Researcher: The target is a DUF1090 family protein from Alteromonas: MNKTTISLFLFLVSTTTLAKDSFTPSDYACAGIEKRIDHINSRMRAGYSTKEGERLKQELRALKKQRDMCKKKGFAV

The starting minibinder is: LEEIKRVLRSLASRFDSAEQAKIDLEKIQIEYAGSSPEIVDKADDLITELTKEQNSLLNAYAAAEEIEKELKALQ

Computed backbone of the complex, before any changes:
Amino acid sequence: MNKTTISLFLFLVSTTTLAKDSFTPSDYACAGIEKRIDHINSRMRAGYSTKEGERLKQELRALKKQRDMCKKKGFAV
Amino acid sequence: LEEIKRVLRSLASRFDSAEQAKIDLEKIQIEYAGSSPEIVDKADDLITELTKEQNSLLNAYAAAEEIEKELKALQ
């Protein structure tokens, strides 16, 4: 009983931390997004495995969303 | 006020170190792509974990910036 309850609480805490996946635009968080996008595009031009390609595309989508949020708030990218 | 600026620099340094580690892991993926799918796959998993760490560091940086702003207002 107590072991299971403790494990569930630890899982919930971890889930709560992971559930905060929102991006908060700021000068620091937004600076360098364009460079990271350029790096991913360069990596994709160089060739990649299927799994690596899925990760690169997912990261690119996330960075593009973050770039749009930064521009709406007026931060440099 | 100087203490919070050190926190901001430390968080930025940790973010940049994770970025460099991801670049080095990409080099490992390229080097072993033809010989060890297992190494390439484990490197990809680690890159994924480092990306999660970077997202947490950005959130911590934003929180530290709020603290800096409040400290300046107490001037």

All structures and outcomes here are inferred from computer predictions rather than measured.

What happens when the binder's second helix takes Asp41 to Gln, Asp45 to Glu, Asn59 to His and Glu65 to Ser? Both aspartates form salt bridges with target Lys51. Asn59 grazes target Lys20, Ser22 and Thr24, and Glu65 grazes target Ser26 and Tyr28.

Modeller: The design comes out behind in the prediction, with no reliable placement on the target. Disturbed charge pairing with Lys51 may contribute, but no swap can be singled out.

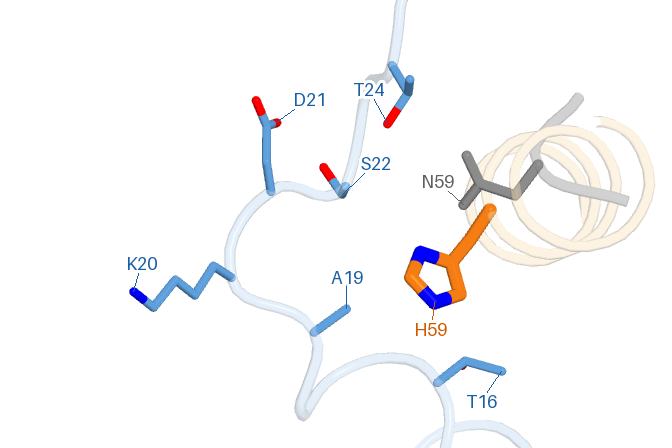
Binder Asn59 to His near target Lys20, Ser22 and Thr24, with the old side chain gray, the new one orange and target residues blue. Here and below, any dashes link polar atoms that lie close in one sampled model; a bond that most other predictions lack is treated as absent in the text.

Researcher: What about Phe15 to Trp in the binder's first helix? The phenylalanine just brushes target Tyr28 and Arg36.

Modeller: That is predicted to be harmless, without a gain, so the starting sequence remains the working design. Tryptophan rests against both residues, but the added contact apparently counts for little.

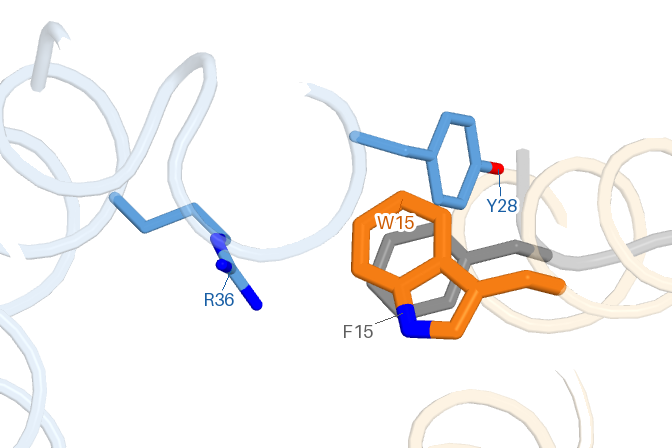
Binder Phe15 to Trp beside target Tyr28 and Arg36.

Researcher: Binder Glu26, also in the first helix, hydrogen-bonds to target His39 and lies against Arg43. How does Glu26 to Asp fare?

Modeller: It comes out ahead in the prediction and joins the working design. Asp26 forms a salt bridge with target Arg43, binder Gln29 gains a hydrogen bond to that arginine, and binder Glu19 pairs with target Arg36. The shorter acid probably lets this helix settle better against both arginines.

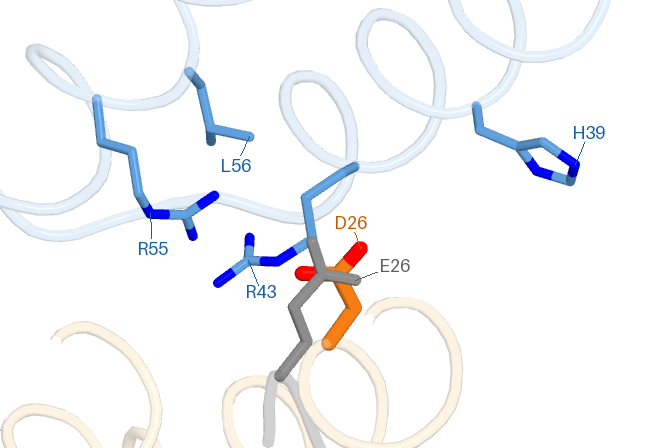
Binder Glu26 to Asp among target His39, Arg43 and Arg55.

Researcher: And binder Phe15 to Asp, replacing the ring that skims target Tyr28 and Arg36?

Modeller: The swap is predicted to be harmful, and the binder's position becomes uncertain. An acid could in principle pair with arginine, but this spot seems to prefer an aromatic surface.

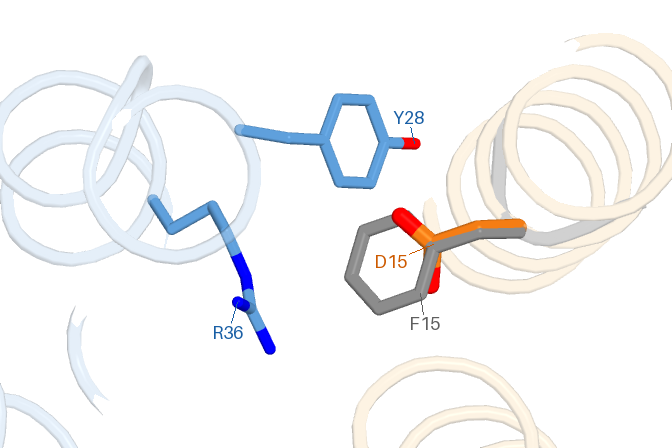
Binder Phe15 to Asp, overlaid on the earlier pose, with target Tyr28 and Arg36.

Researcher: Next door, binder Asp16 hydrogen-bonds to target Tyr28. What does Asp16 to Gly do?

Modeller: It falls far behind in the prediction, with no dependable arrangement of the complex. Glycine removes the bonding side chain and tends to loosen helices, and either could matter.

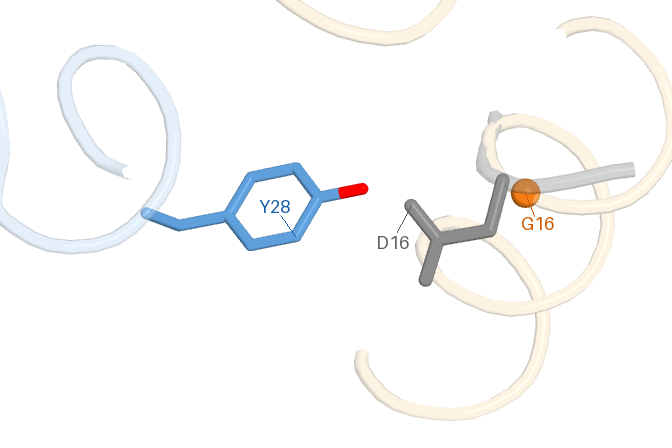
Binder Asp16 to Gly beside target Tyr28.

Researcher: Ile30 in the binder's first helix sits against target Arg43 and Ala46. What about Ile30 to Trp?

Modeller: That is predicted to be very harmful. No convincing fit emerges, perhaps because the bulky indole lacks room where isoleucine fits.

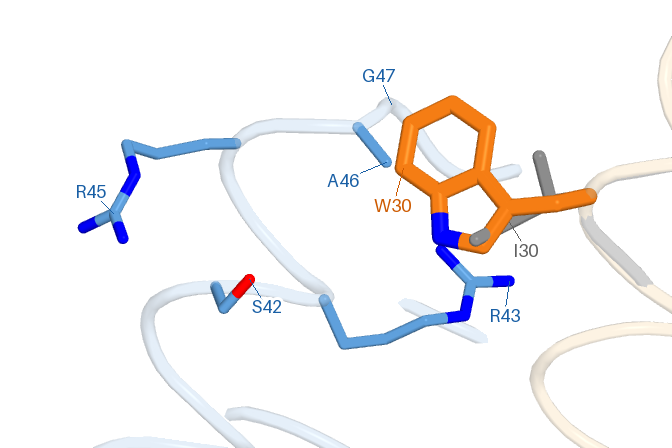
Binder Ile30 to Trp, overlaid on the earlier pose, near target Arg43 and Ala46.

Researcher: How about binder Asn59 to Gln? In the working design, the asparagine leans on target Ser22.

Modeller: This swap is predicted to be helpful and is kept. Gln59 retains that contact and adds a hydrogen bond to the backbone of target Ala19. Its extra methylene likely brings the amide within reach of the loop.

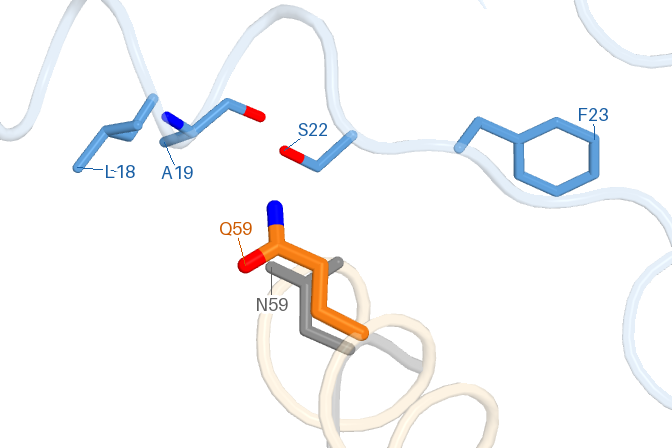
Binder Asn59 to Gln near target Ala19 and Ser22.

Researcher: Suppose the binder takes Ile23 to Ala, Ile30 to Phe, Thr51 to Tyr and Gln59 to Tyr. On the target, the old residues respectively touch His39, meet Arg43 and Ala46, graze Glu59, and hold Ala19 and Ser22.

Modeller: Together they come out far behind in the prediction, without a trustworthy pose. Lost packing, a lost hydrogen bond and crowding by the rings are all plausible causes.

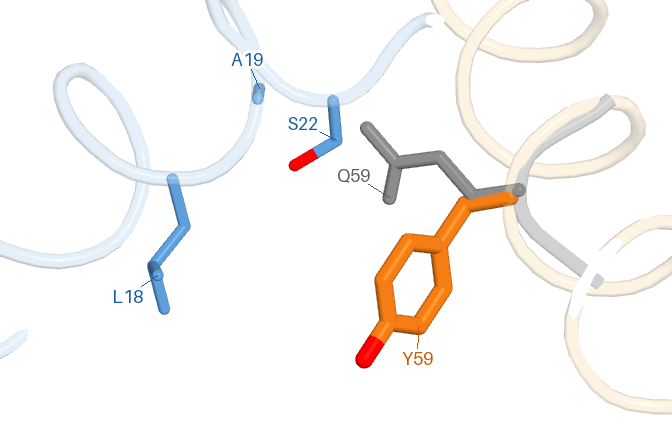
Binder Gln59 to Tyr, overlaid on the earlier pose, with target Leu18, Ala19 and Ser22.

Researcher: What of binder Phe15 to Asp, Glu19 to Ser, Tyr61 to Trp and Ala62 to Leu? Phe15 and Glu19 now lie against target Arg36, the latter with a salt bridge. Tyr61 meets target Tyr28, and Ala62 meets target Thr24.

Modeller: The set is predicted to be very harmful and leaves the docking unresolved. Asp15 was already unfavorable alone, and removing both of these partners of Arg36 may compound that, though the other swaps could contribute.

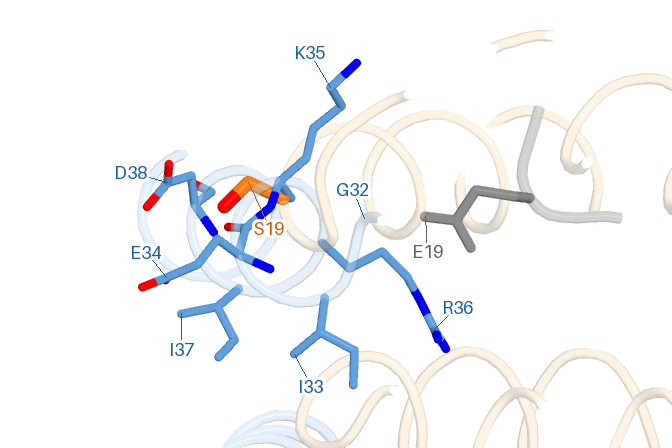
Binder Glu19 to Ser, overlaid on the earlier pose, near target Lys35 and Arg36.

Researcher: Gln54, in the binder's second helix, makes only glancing contact with target Arg36. How does Gln54 to Glu do?

Modeller: It lands far behind in the prediction. Glu54 gains a salt bridge with Arg36 but sits near the target's negative Glu59, and binder Leu58 loses contact with target Phe23. Repulsion and lost packing may outweigh the new pair.

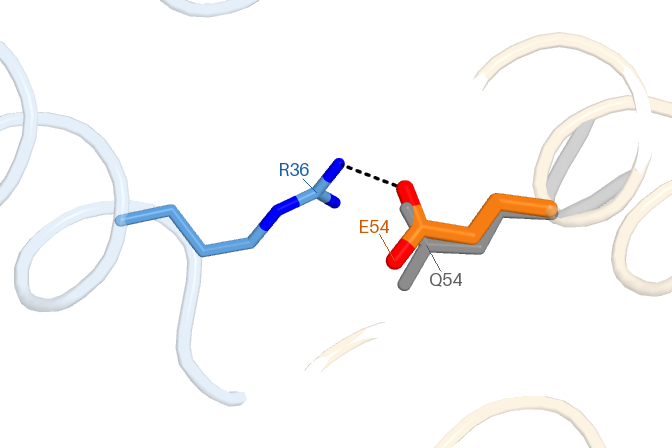
Binder Gln54 to Glu beside target Arg36, with the old binder overlaid on the new pose.

Researcher: And Asp44 to Glu on that helix? The aspartate pairs with target Arg55 while lying against the like-charged target Glu52.

Modeller: Glutamate comes out ahead in the prediction and is carried forward. It keeps those contacts and also reaches target Lys51, although binder Asp41 loses its bridge to that lysine and binder Leu58 leaves target Tyr28. The longer chain probably fits this charged patch better.

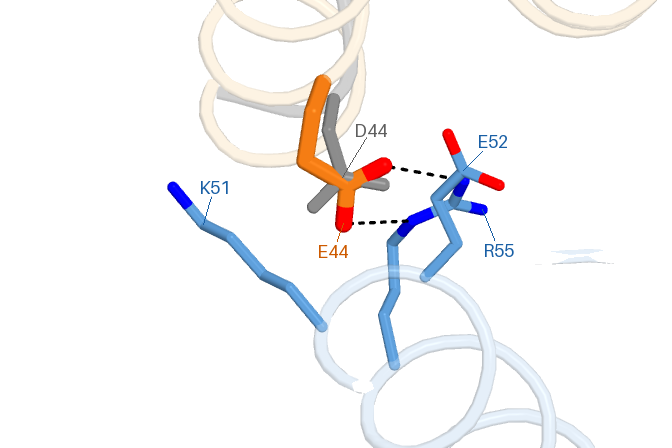
Binder Asp44 to Glu with target Lys51, Glu52 and Arg55.

Researcher: Val7 in the binder's first helix has no consistent target contact. What does Val7 to Ile change?

Modeller: The prediction is essentially level, so valine stays. Isoleucine finds no lasting partner either.

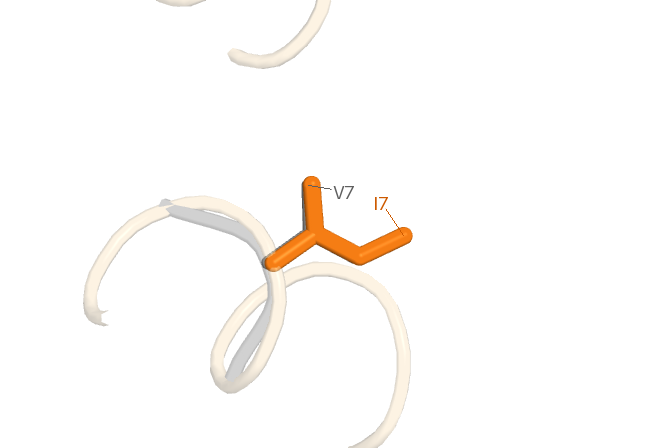
Binder Val7 to Ile, with no target residue near enough to draw.

Researcher: What if binder Val7 to Ile comes with Glu19 to Phe, Thr48 to Val and Lys52 to Ala? Glu19 bridges to target Arg36 and Thr48 brushes target Arg55, while the other two lack steady contacts.

Modeller: The combination is predicted to be helpful, and all four enter the working design. Phe19 lies against target Lys35, Arg36 and His39, while the other three make little or no contact. The binder shifts, bringing its Ser56 onto target Val13 and its Leu58 back onto target Tyr28, while its Asp16 and Ala12 backbone lose hydrogen bonds to that tyrosine. The ring's broad packing may explain the gain, but its effect is not isolated.

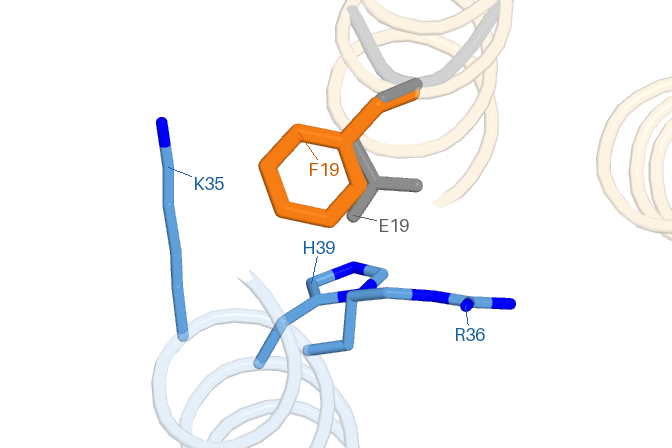
Binder Glu19 to Phe near target Lys35, Arg36 and His39, with the old binder overlaid on the new pose.

Researcher: How about Ala63 to Lys, at a position on the binder's second helix without a regular target partner?

Modeller: It is predicted to be harmless but no better, and is not kept. Lysine also finds no partner, and binder Ser56 loses contact with target Val13 at no evident cost.

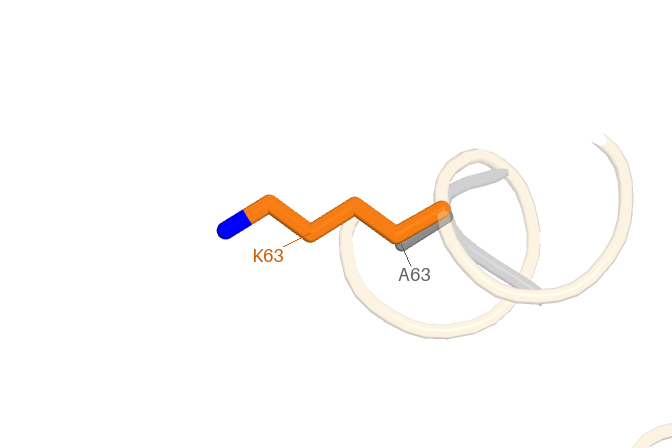
Binder Ala63 to Lys, with no target residue close enough to show.

Researcher: And binder Ser56 to Leu, where the serine touches target Val13?

Modeller: The two come out about even in the prediction, so serine remains. The pose moves and leucine makes no stable contact, suggesting that this one is dispensable.

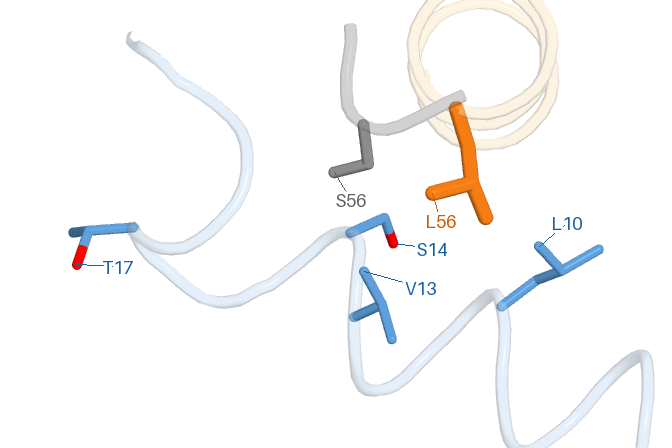
Binder Ser56 to Leu near target Leu10, Val13, Ser14 and Thr17.

Researcher: Consider binder Phe15 to Val, Ile30 to Lys, Asp41 to His and Leu57 to Met. Phe15 touches target Arg36, Ile30 meets target Arg43 and Ala46, Asp41 again bridges to target Lys51, and Leu57 rests on target Val13.

Modeller: This design is far behind in the prediction, with no clear docking position. Lysine beside Arg43 could be repelled, and histidine gives up an acid's pairing with Lys51, but the causes cannot be separated.

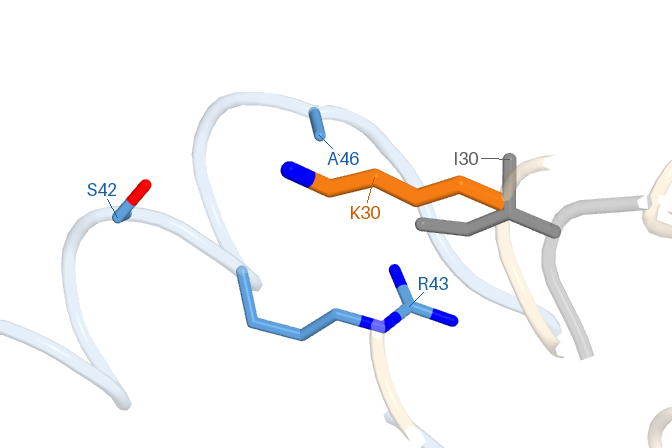
Binder Ile30 to Lys with target Ser42, Arg43 and Ala46.

Researcher: What about Val48 to Ile, Glu49 to Arg, Leu58 to Gln and Tyr61 to Thr in the binder's second helix? Val48 grazes target Arg55, and Glu49 has no steady partner. Leu58 and Tyr61 lie against target Tyr28, with Leu58 also on target Ala29.

Modeller: These are predicted to be very harmful together. In a shifted pose, Gln58 meets target Phe23 and Thr61 touches and hydrogen-bonds to Tyr28. Binder Asp26 gains a bridge to target Arg55 and binder Glu65 a hydrogen bond to target Ser26, but binder Glu44 and Ser56 lose packing on target Arg55 and Val13. The new polar contacts may be poor substitutes for hydrophobic cover around Tyr28.

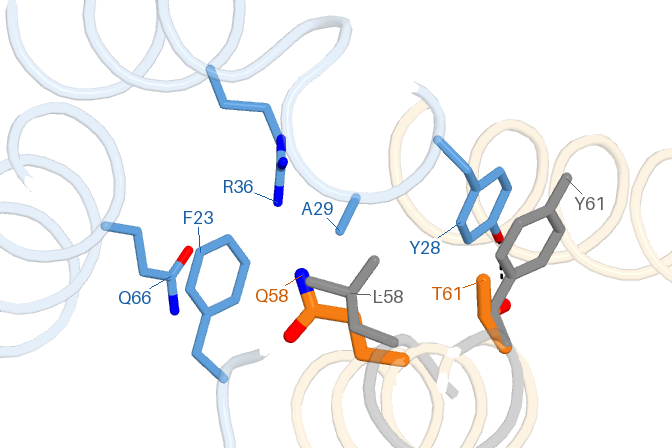
Binder Leu58 to Gln and Tyr61 to Thr near target Phe23, Tyr28 and Ala29.

Researcher: Which design is best overall?

Modeller: The one carrying Val7 to Ile, Glu19 to Phe, Glu26 to Asp, Asp44 to Glu, Thr48 to Val, Lys52 to Ala and Asn59 to Gln. It comes out far ahead of the start in the prediction, with a confidently modelled interface: LEEIKRILRSLASRFDSAFQAKIDLDKIQIEYAGSSPEIVDKAEDLIVELTAEQNSLLQAYAAAEEIEKELKALQ

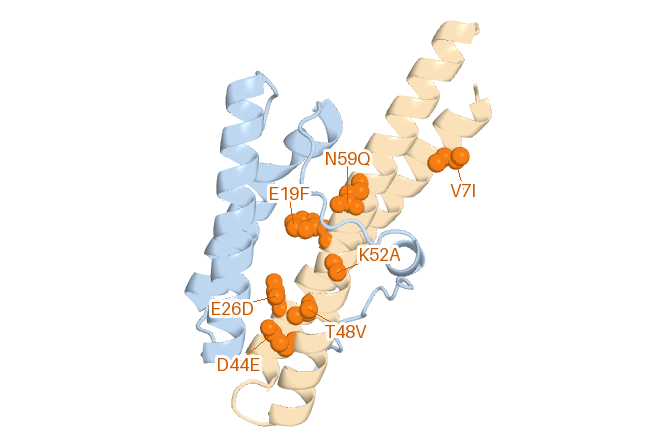
The whole final complex, with the target pale blue, the binder pale orange and side chains that differ from the start as orange spheres.

Researcher: What does this target want from a binder?

Modeller: The predictions favor acids of suitable length facing its positive residues: binder Asp26 at target Arg43, Glu44 at target Arg55, and Asp41 and Asp45 at target Lys51. Binder Lys22 complements target Glu59, and glutamine suits binder positions 29 and 59.

They also favor hydrophobic packing: binder rings at 15 and probably 19 near target Arg36, Ile23 on target His39, Ile30 by target Ala46, and Leu58 and Tyr61 around target Tyr28.

On the binder, they argue against aspartate at 15, glycine at 16, tryptophan at 30 and glutamate at 54, where a new salt bridge also brings a like charge close.